Designing a minibinder against acylphosphatase

The target was acylphosphatase, with this sequence: MKRPGRDRRPLRRPALSCLNPGIEHGERPVTEAKTVRVVIEGRVQGVWFRGWTIEQAAARGLAGWVRNRSDGRVEALFHGPAVTVDDMVAACRHGPAAAAVTRVTVEPAVEAVGHDFHQRPTA

The starting binder had this sequence: DEIERILELGQKNWLKFRKYFKKNMPEEYELLMKYIRGKMSFEEFKKELEKMSEEKRRILIEFRQ

Backbone model:
Amino acid sequence: MKRPGRDRRPLRRPALSCLNPGIEHGERPVTEAKTVRVVIEGRVQGVWFRGWTIEQAAARGLAGWVRNRSDGRVEALFHGPAVTVDDMVAACRHGPAAAAVTRVTVEPAVEAVGHDFHQRPTA
Amino acid sequence: DEIERILELGQKNWLKFRKYFKKNMPEEYELLMKYIRGKMSFEEFKKELEKMSEEKRRILIEFRQ
């Protein structure tokens, strides 16, 4: 006659909950804000890049600014929901159709920004 | 010279330039915004620029950001 209660605590392969470590760690809430500074290289001046950036950032509700650099690069700061900022940076890798972007460098930033997106003087 | 002031405005303040452009050159404004918003290719935009008067074309070509 078998005893049903003798088997044990199953070793709950609970270990298997560790099969999803990335899901439980490292992800940001989609509403969490971030600020990044972006430097864009290539044929990116004289191609409407600043106007394009202002239109694209404003359409996404992002705050920050864009400017030309005297060395030929375009520099921008984007602030807003992290997913939206990432989407804007992805768009900058292409830019307006006349641009030929060769590199986009992205760094976290702690610069205070207002609520709008504007053009800054060339630096 | 008014053309120089328009070009300077565009270099310093895109939104003010856009408002001026929409008010004073509405057909050309719509073409520019189609291009900027990705609704017109750059090649199509260049062809439309060639159809404009020299004065209007100069404003758009020399204003490029």

All structures, and all effects on binding, were computed rather than measured.

In this binder, Tyr35Phe+Phe45Ile was predicted to reduce binding. The binder's Tyr35 had rested against target Trp48 and hydrogen-bonded to the backbone of target Ala98, while its Phe45 had only grazed Trp48. The mutant lacked both a hydroxyl and an aromatic ring, and could not be placed reliably on the target, so neither loss could be singled out. The starting design remained the baseline, the best design so far.

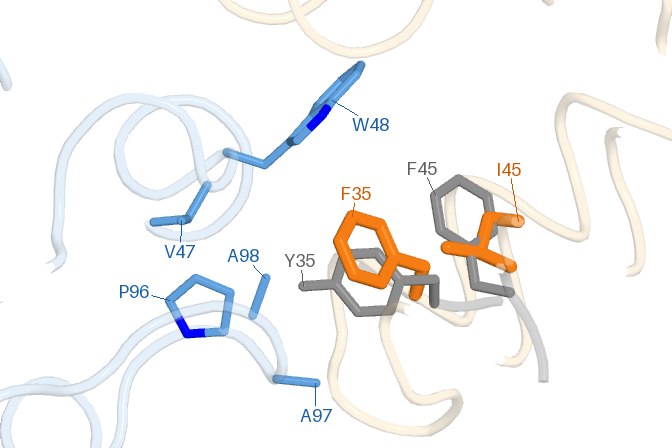
Tyr35Phe+Phe45Ile near target Trp48 and Ala98, with old side chains in gray, new ones in orange and target residues in blue. Here and below, any dashes link polar atoms that lie close in one sampled model; the discussion ignores those that don't recur across predictions.

Leu15Ile+Arg64His was compared with the baseline, and its predicted binding was worse. Binder Leu15 had touched target Ile54, and binder Arg64 had lain against target Gly46 and Trp48, hydrogen-bonding to the Gly46 backbone. The shorter histidine may have lacked that reach, but no dependable structure emerged. Both substitutions were dropped.

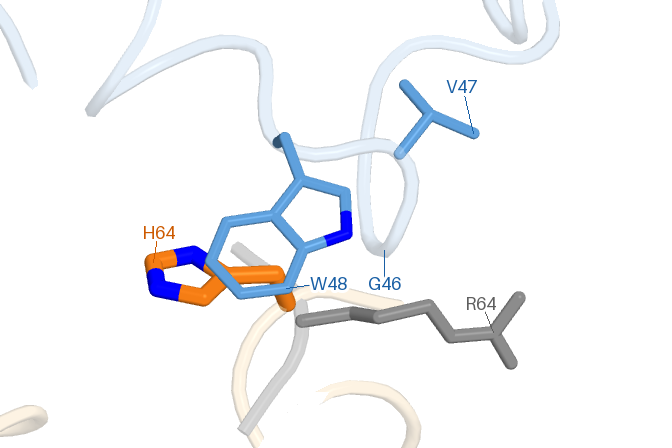
Arg64His, overlaid on the baseline pose, near target Gly46, Val47 and Trp48.

Once Trp14Glu+Ile36Tyr was introduced, the design became a far weaker binder in the predictions. Binder Trp14 had covered Gly51, Ile54 and Glu55 on a target helix, and binder Ile36 had fitted against target Trp48, Trp52 and Glu55. Charge repulsion from Glu55 or crowding by tyrosine could have been responsible, although the discarded mutant's placement was uncertain.

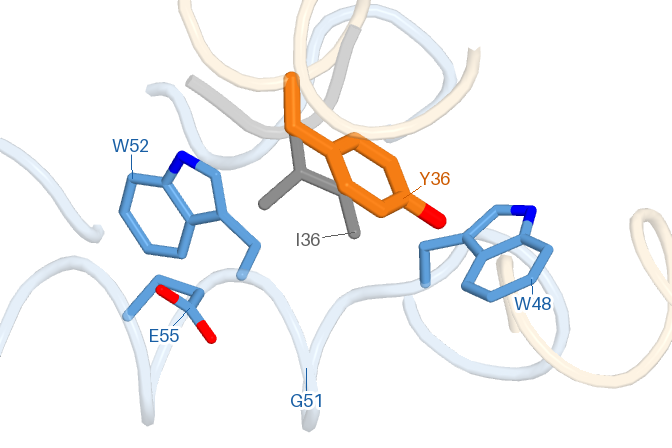
Ile36Tyr, overlaid on the baseline pose, near target Trp48, Trp52 and Glu55.

With Arg64Leu in place, predicted binding fell, so arginine stayed. No reliable complex emerged, but a leucine side chain cannot donate the hydrogen bond that arginine had made to target Gly46. Nonpolar contact alone was apparently a poor replacement.

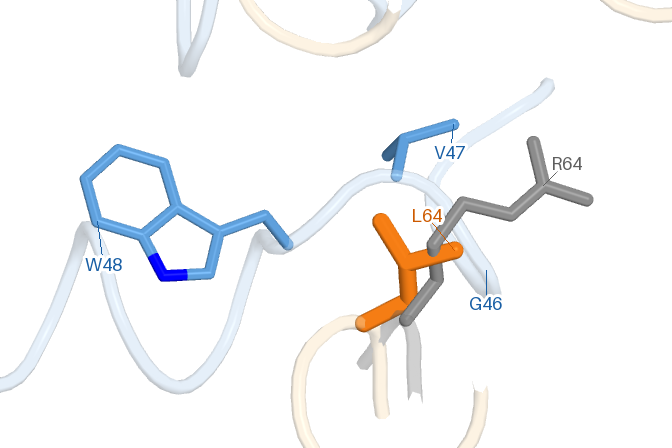
Arg64Leu beside target Gly46, Val47 and Trp48.

The computed effect of Arg18Lys+Met33Lys was unfavorable for binding. Both original binder residues had touched target Glu55, with Arg18 forming a salt bridge. Lysine preserved the charge at position 18 but replaced a nonpolar side chain at 33. Without a trustworthy structure the cause remained open, and the baseline stood.

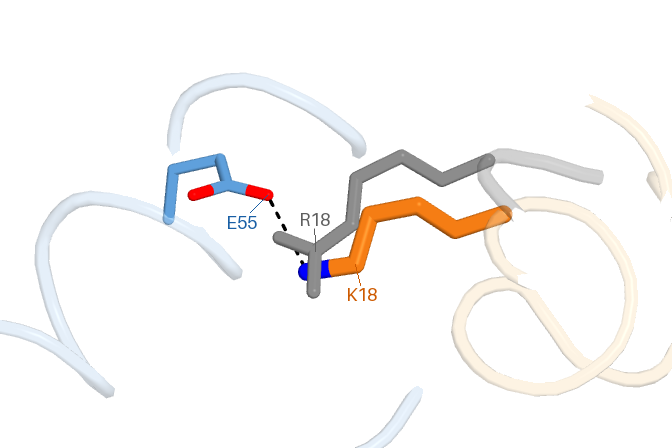
Arg18Lys beside target Glu55.

In the Tyr35Trp mutant, predicted recognition of the target was poorer than in the baseline. Tryptophan removed the hydroxyl that had reached target Ala98 and required more room beside target Trp48. The larger ring may have fitted badly, though its position was unresolved. Tyrosine was retained.

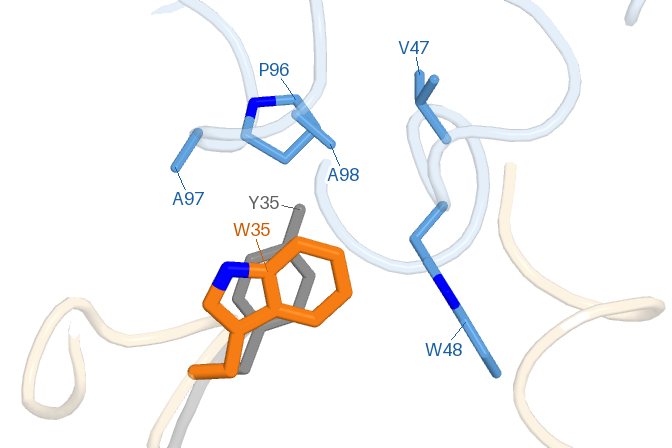
Tyr35Trp, overlaid on the baseline pose, near target Trp48 and Ala98.

Gln11Glu+Phe45Trp was predicted to boost binding. Binder Glu11 kept the backbone hydrogen bond to target Gln119 and added a salt bridge to target Arg50, which neutral glutamine could not form. Binder Trp45, like the phenylalanine before it, only brushed target Trp48. Elsewhere, binder Phe17 gained contact with Trp48, while binder Leu15 lost target Ile54. The charge pairing was a plausible cause, though never tested alone. This mutant became the baseline.

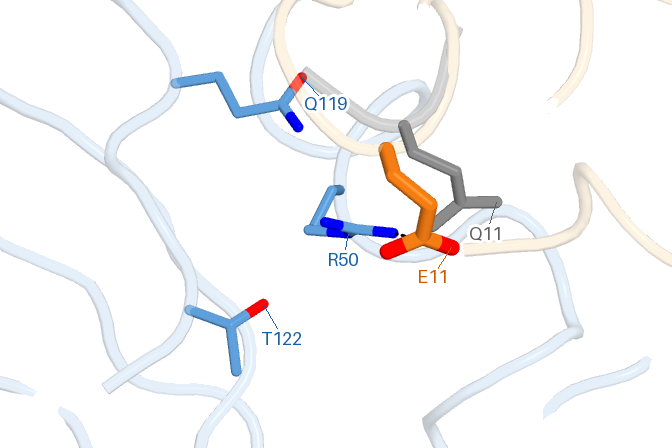
Gln11Glu near target Arg50, Gln119 and Thr122.

Arg18Lys alone was judged to have better predicted binding than the new baseline, and was carried forward. Lysine preserved both the packing and the salt bridge with target Glu55, so the local contacts did not explain the gain. The binder's terminal Gln65 exchanged contacts with target Val47 and Trp48 for a hydrogen bond to target Asn68. The result cast suspicion on Met33Lys in the earlier pair, although the baselines differed.

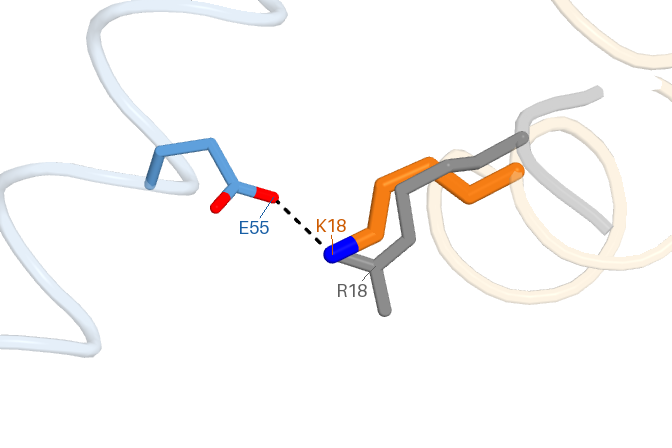
Arg18Lys next to target Glu55.

Once Trp14Tyr+Arg37Thr was introduced, the modelled binding became far weaker. Binder Tyr14 preserved tryptophan's contacts along the target helix and its hydrogen bond to target Glu55, but no longer reached target Trp48. Neither residue at binder position 37 contacted the target consistently. The lost aromatic contact may have mattered in this setting, and the pair was set aside.

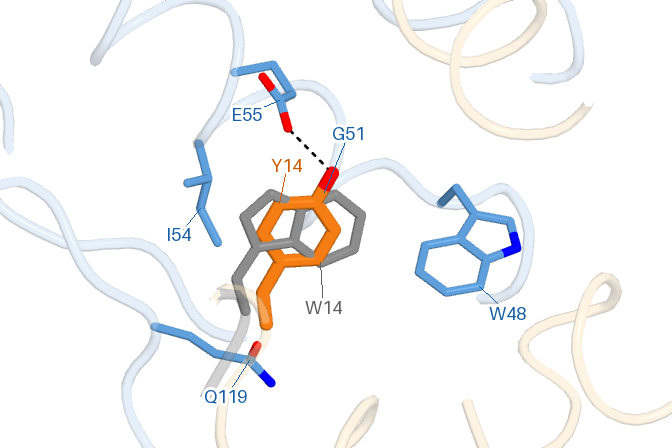
Trp14Tyr among target Trp48, Gly51, Ile54 and Glu55.

With Trp14Glu+Leu32Tyr in place, predicted binding fell sharply, and the baseline was unchanged. Binder Trp14 and Leu32 had both leaned on target Trp48, whereas the mutant had no well-defined placement. Replacing a broad ring with an acid near target Glu55 was probably costly, but the bulkier residue at binder position 32 could also have contributed.

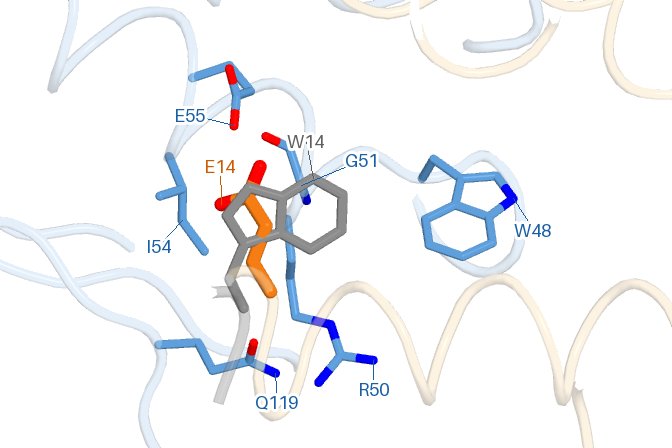
Trp14Glu, overlaid on the baseline pose, near target Trp48, Ile54 and Glu55.

The computed effect of Trp14Glu+Phe42Lys was strongly unfavorable for binding, and it too was discarded without a reliable structure. Besides losing Trp14, the binder lost the Phe42 ring that had met target Ala98. Trp14Glu had now fared badly with three different partners, which implicated it without isolating it.

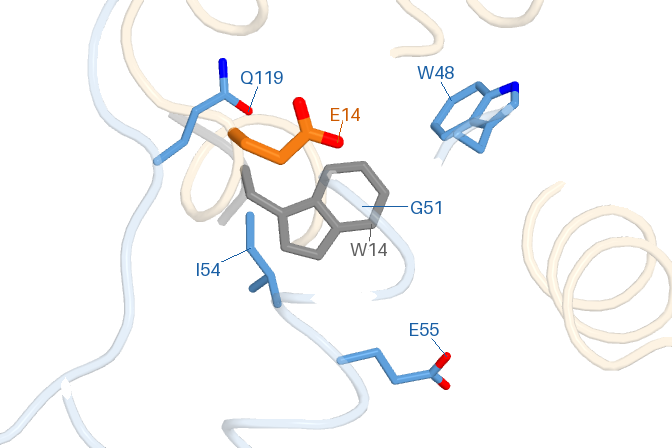
Trp14Glu beside target Trp48, Gly51, Ile54 and Glu55.

In the Trp14Tyr+Trp45Phe mutant, predicted recognition was greatly improved over the baseline. This time the binder shifted, and its Tyr14 kept contact with target Trp48 as well as the helix. Its restored Phe45 still only skimmed Trp48. Binder Leu7 gained contact with Trp48, and binder Glu11 hydrogen-bonded to the backbone of target Gly46, while binder Tyr35 lost its bond to target Ala98. The value of Tyr14 thus seemed to depend on the residues accompanying it. Both substitutions entered the baseline.

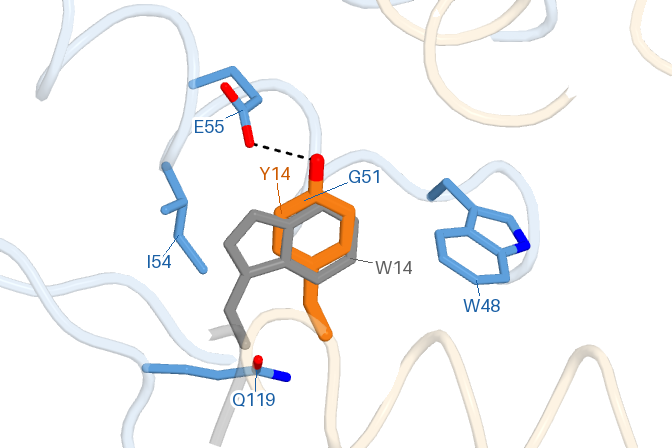
Trp14Tyr near target Trp48, Ile54, Glu55 and Gln119.

In this binder, Tyr35Ile+Phe42Leu was predicted to reduce binding greatly. Binder Ile35 still touched target Trp48 but lacked tyrosine's hydrogen bond to the backbone of target Val47, and both substituted positions lost target Ala98. The binder shifted, gaining some contacts but separating its Leu7 from Trp48 and its Glu11 from target Gly46. Smaller aliphatic side chains perhaps supported the arrangement less well than the rings, which were retained.

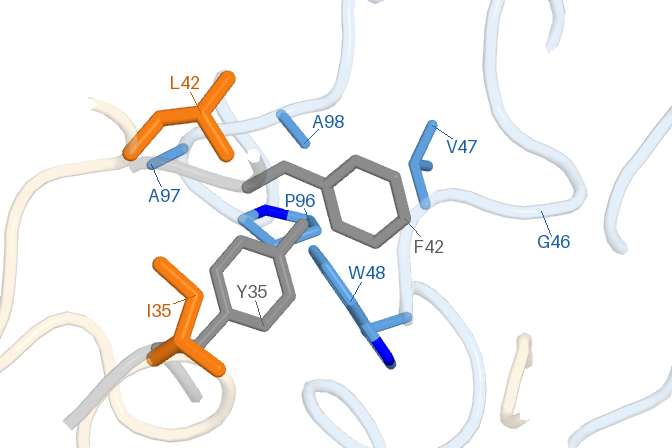
Tyr35Ile+Phe42Leu near target Val47, Trp48 and Ala98.

Tyr35Phe+Arg37Thr was compared with the baseline, and its predicted binding was better. Binder Phe35 stayed against target Trp48 while giving up target Val47 and Ala98, and binder position 37 still had no lasting contact. Binder Ile36 gained target Gly51, and binder Phe42 reached Trp48 as binder Leu32 left it. The hydroxyl was evidently dispensable here, and repacking may have explained the gain. Both substitutions, each previously part of a losing pair, were carried forward.

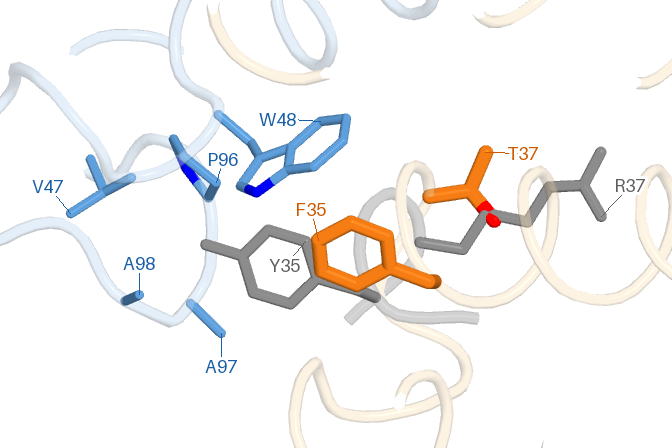
Tyr35Phe+Arg37Thr with target Val47, Trp48 and Ala98.

Once Gly10Lys was introduced, the design was expected to bind far more weakly. Binder Gly10 had made only glancing contact with target Trp48. Glycine has no side chain, so a long, charged lysine may have obstructed close approach. The mutant could not be positioned with confidence and was dropped.

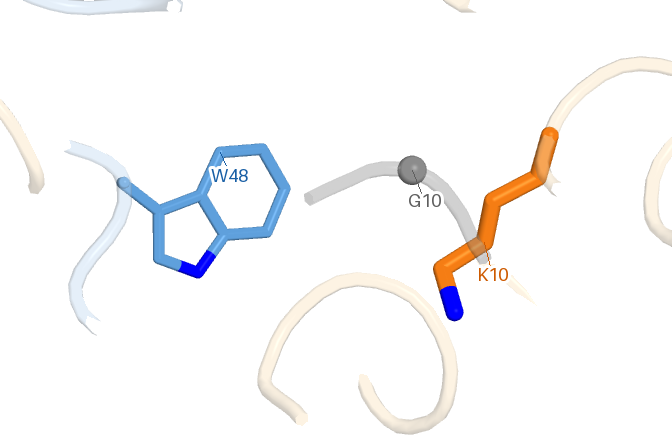
Gly10Lys, overlaid on the baseline pose, beside target Trp48.

With Leu7Phe+Asn13Ala in place, predicted binding fell steeply. Binder Leu7 had rested on target Trp48, while binder Asn13, in a loop, had scarcely met target Gln119. Phenylalanine might have crowded Trp48, or alanine might have altered the loop, but no firm structure distinguished these possibilities. Neither was kept.

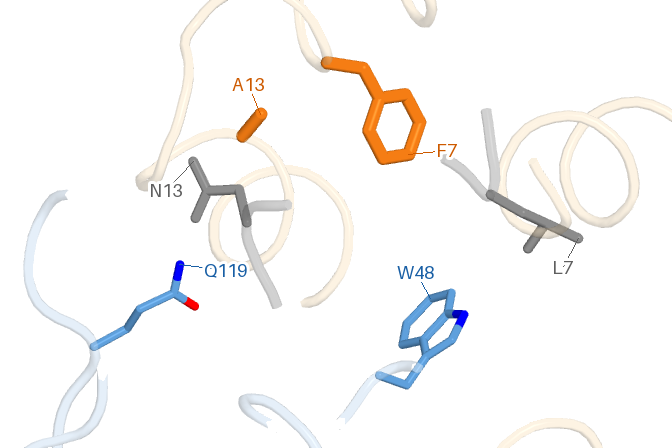
Leu7Phe+Asn13Ala, overlaid on the baseline pose, near target Trp48 and Gln119.

The computed effect of Leu7Glu+Glu11Asp was highly unfavorable for binding. One substitution put a charge where leucine had covered target Trp48, and the other shortened the acid that had paired with target Arg50. Either could have disrupted the interface, which was no longer modelled reliably, and the baseline held.

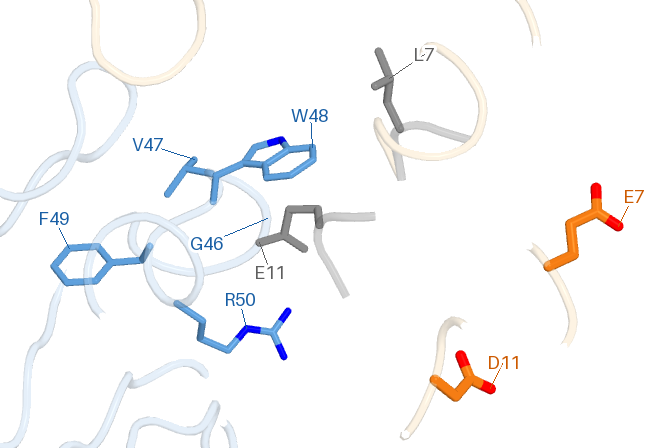
Leu7Glu+Glu11Asp, overlaid on the baseline pose, near target Gly46, Trp48 and Arg50.

The best design overall carried Gln11Glu+Trp14Tyr+Arg18Lys+Tyr35Phe+Arg37Thr. Its interface was modelled with confidence, and its predicted binding was far better than that of the starting binder.

Its sequence was: DEIERILELGEKNYLKFKKYFKKNMPEEYELLMKFITGKMSFEEFKKELEKMSEEKRRILIEFRQ

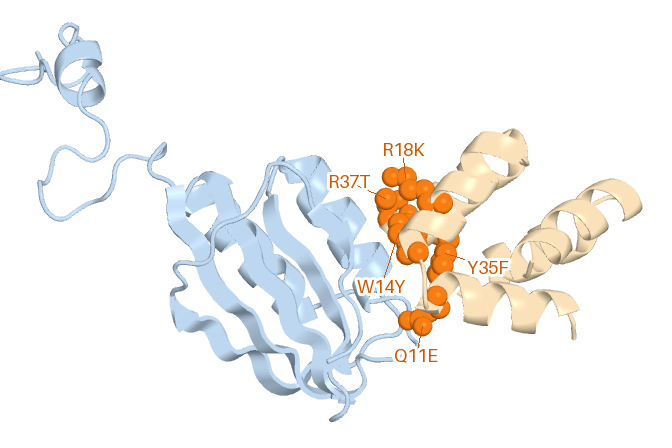
The final complex, with the target in pale blue, the binder in pale orange and side chains that differ from the start as orange spheres.

The predictions favored a nonpolar surround for target Trp48, supplied by binder Leu7, Tyr14, Phe17, Phe35, Ile36 and Phe42. Fit appeared to matter more than bulk: the best design had single rings at binder positions 14 and 35, and glycine at 10. On the target helix, it placed binder Leu15 against Ile54, and binder Met33 and Ile36 against Glu55. The favored polar residues were glutamate at binder position 11 opposite target Arg50, and lysine at 18 with a hydrogen-bonding tyrosine at 14 opposite target Glu55.

Single substitutions argued against lysine at binder position 10, tryptophan at 35 and leucine at 64, although Arg64 was not among the final contacts. Less directly, paired substitutions argued against acids at 7 or 14, lysine at 33 or 42, bulkier rings at 7, 32 or 36, a shorter acid at 11, and removing the rings at 35 and 42. These predicted preferences depended on context, since several substitutions in the best design had also appeared in poorer mutants.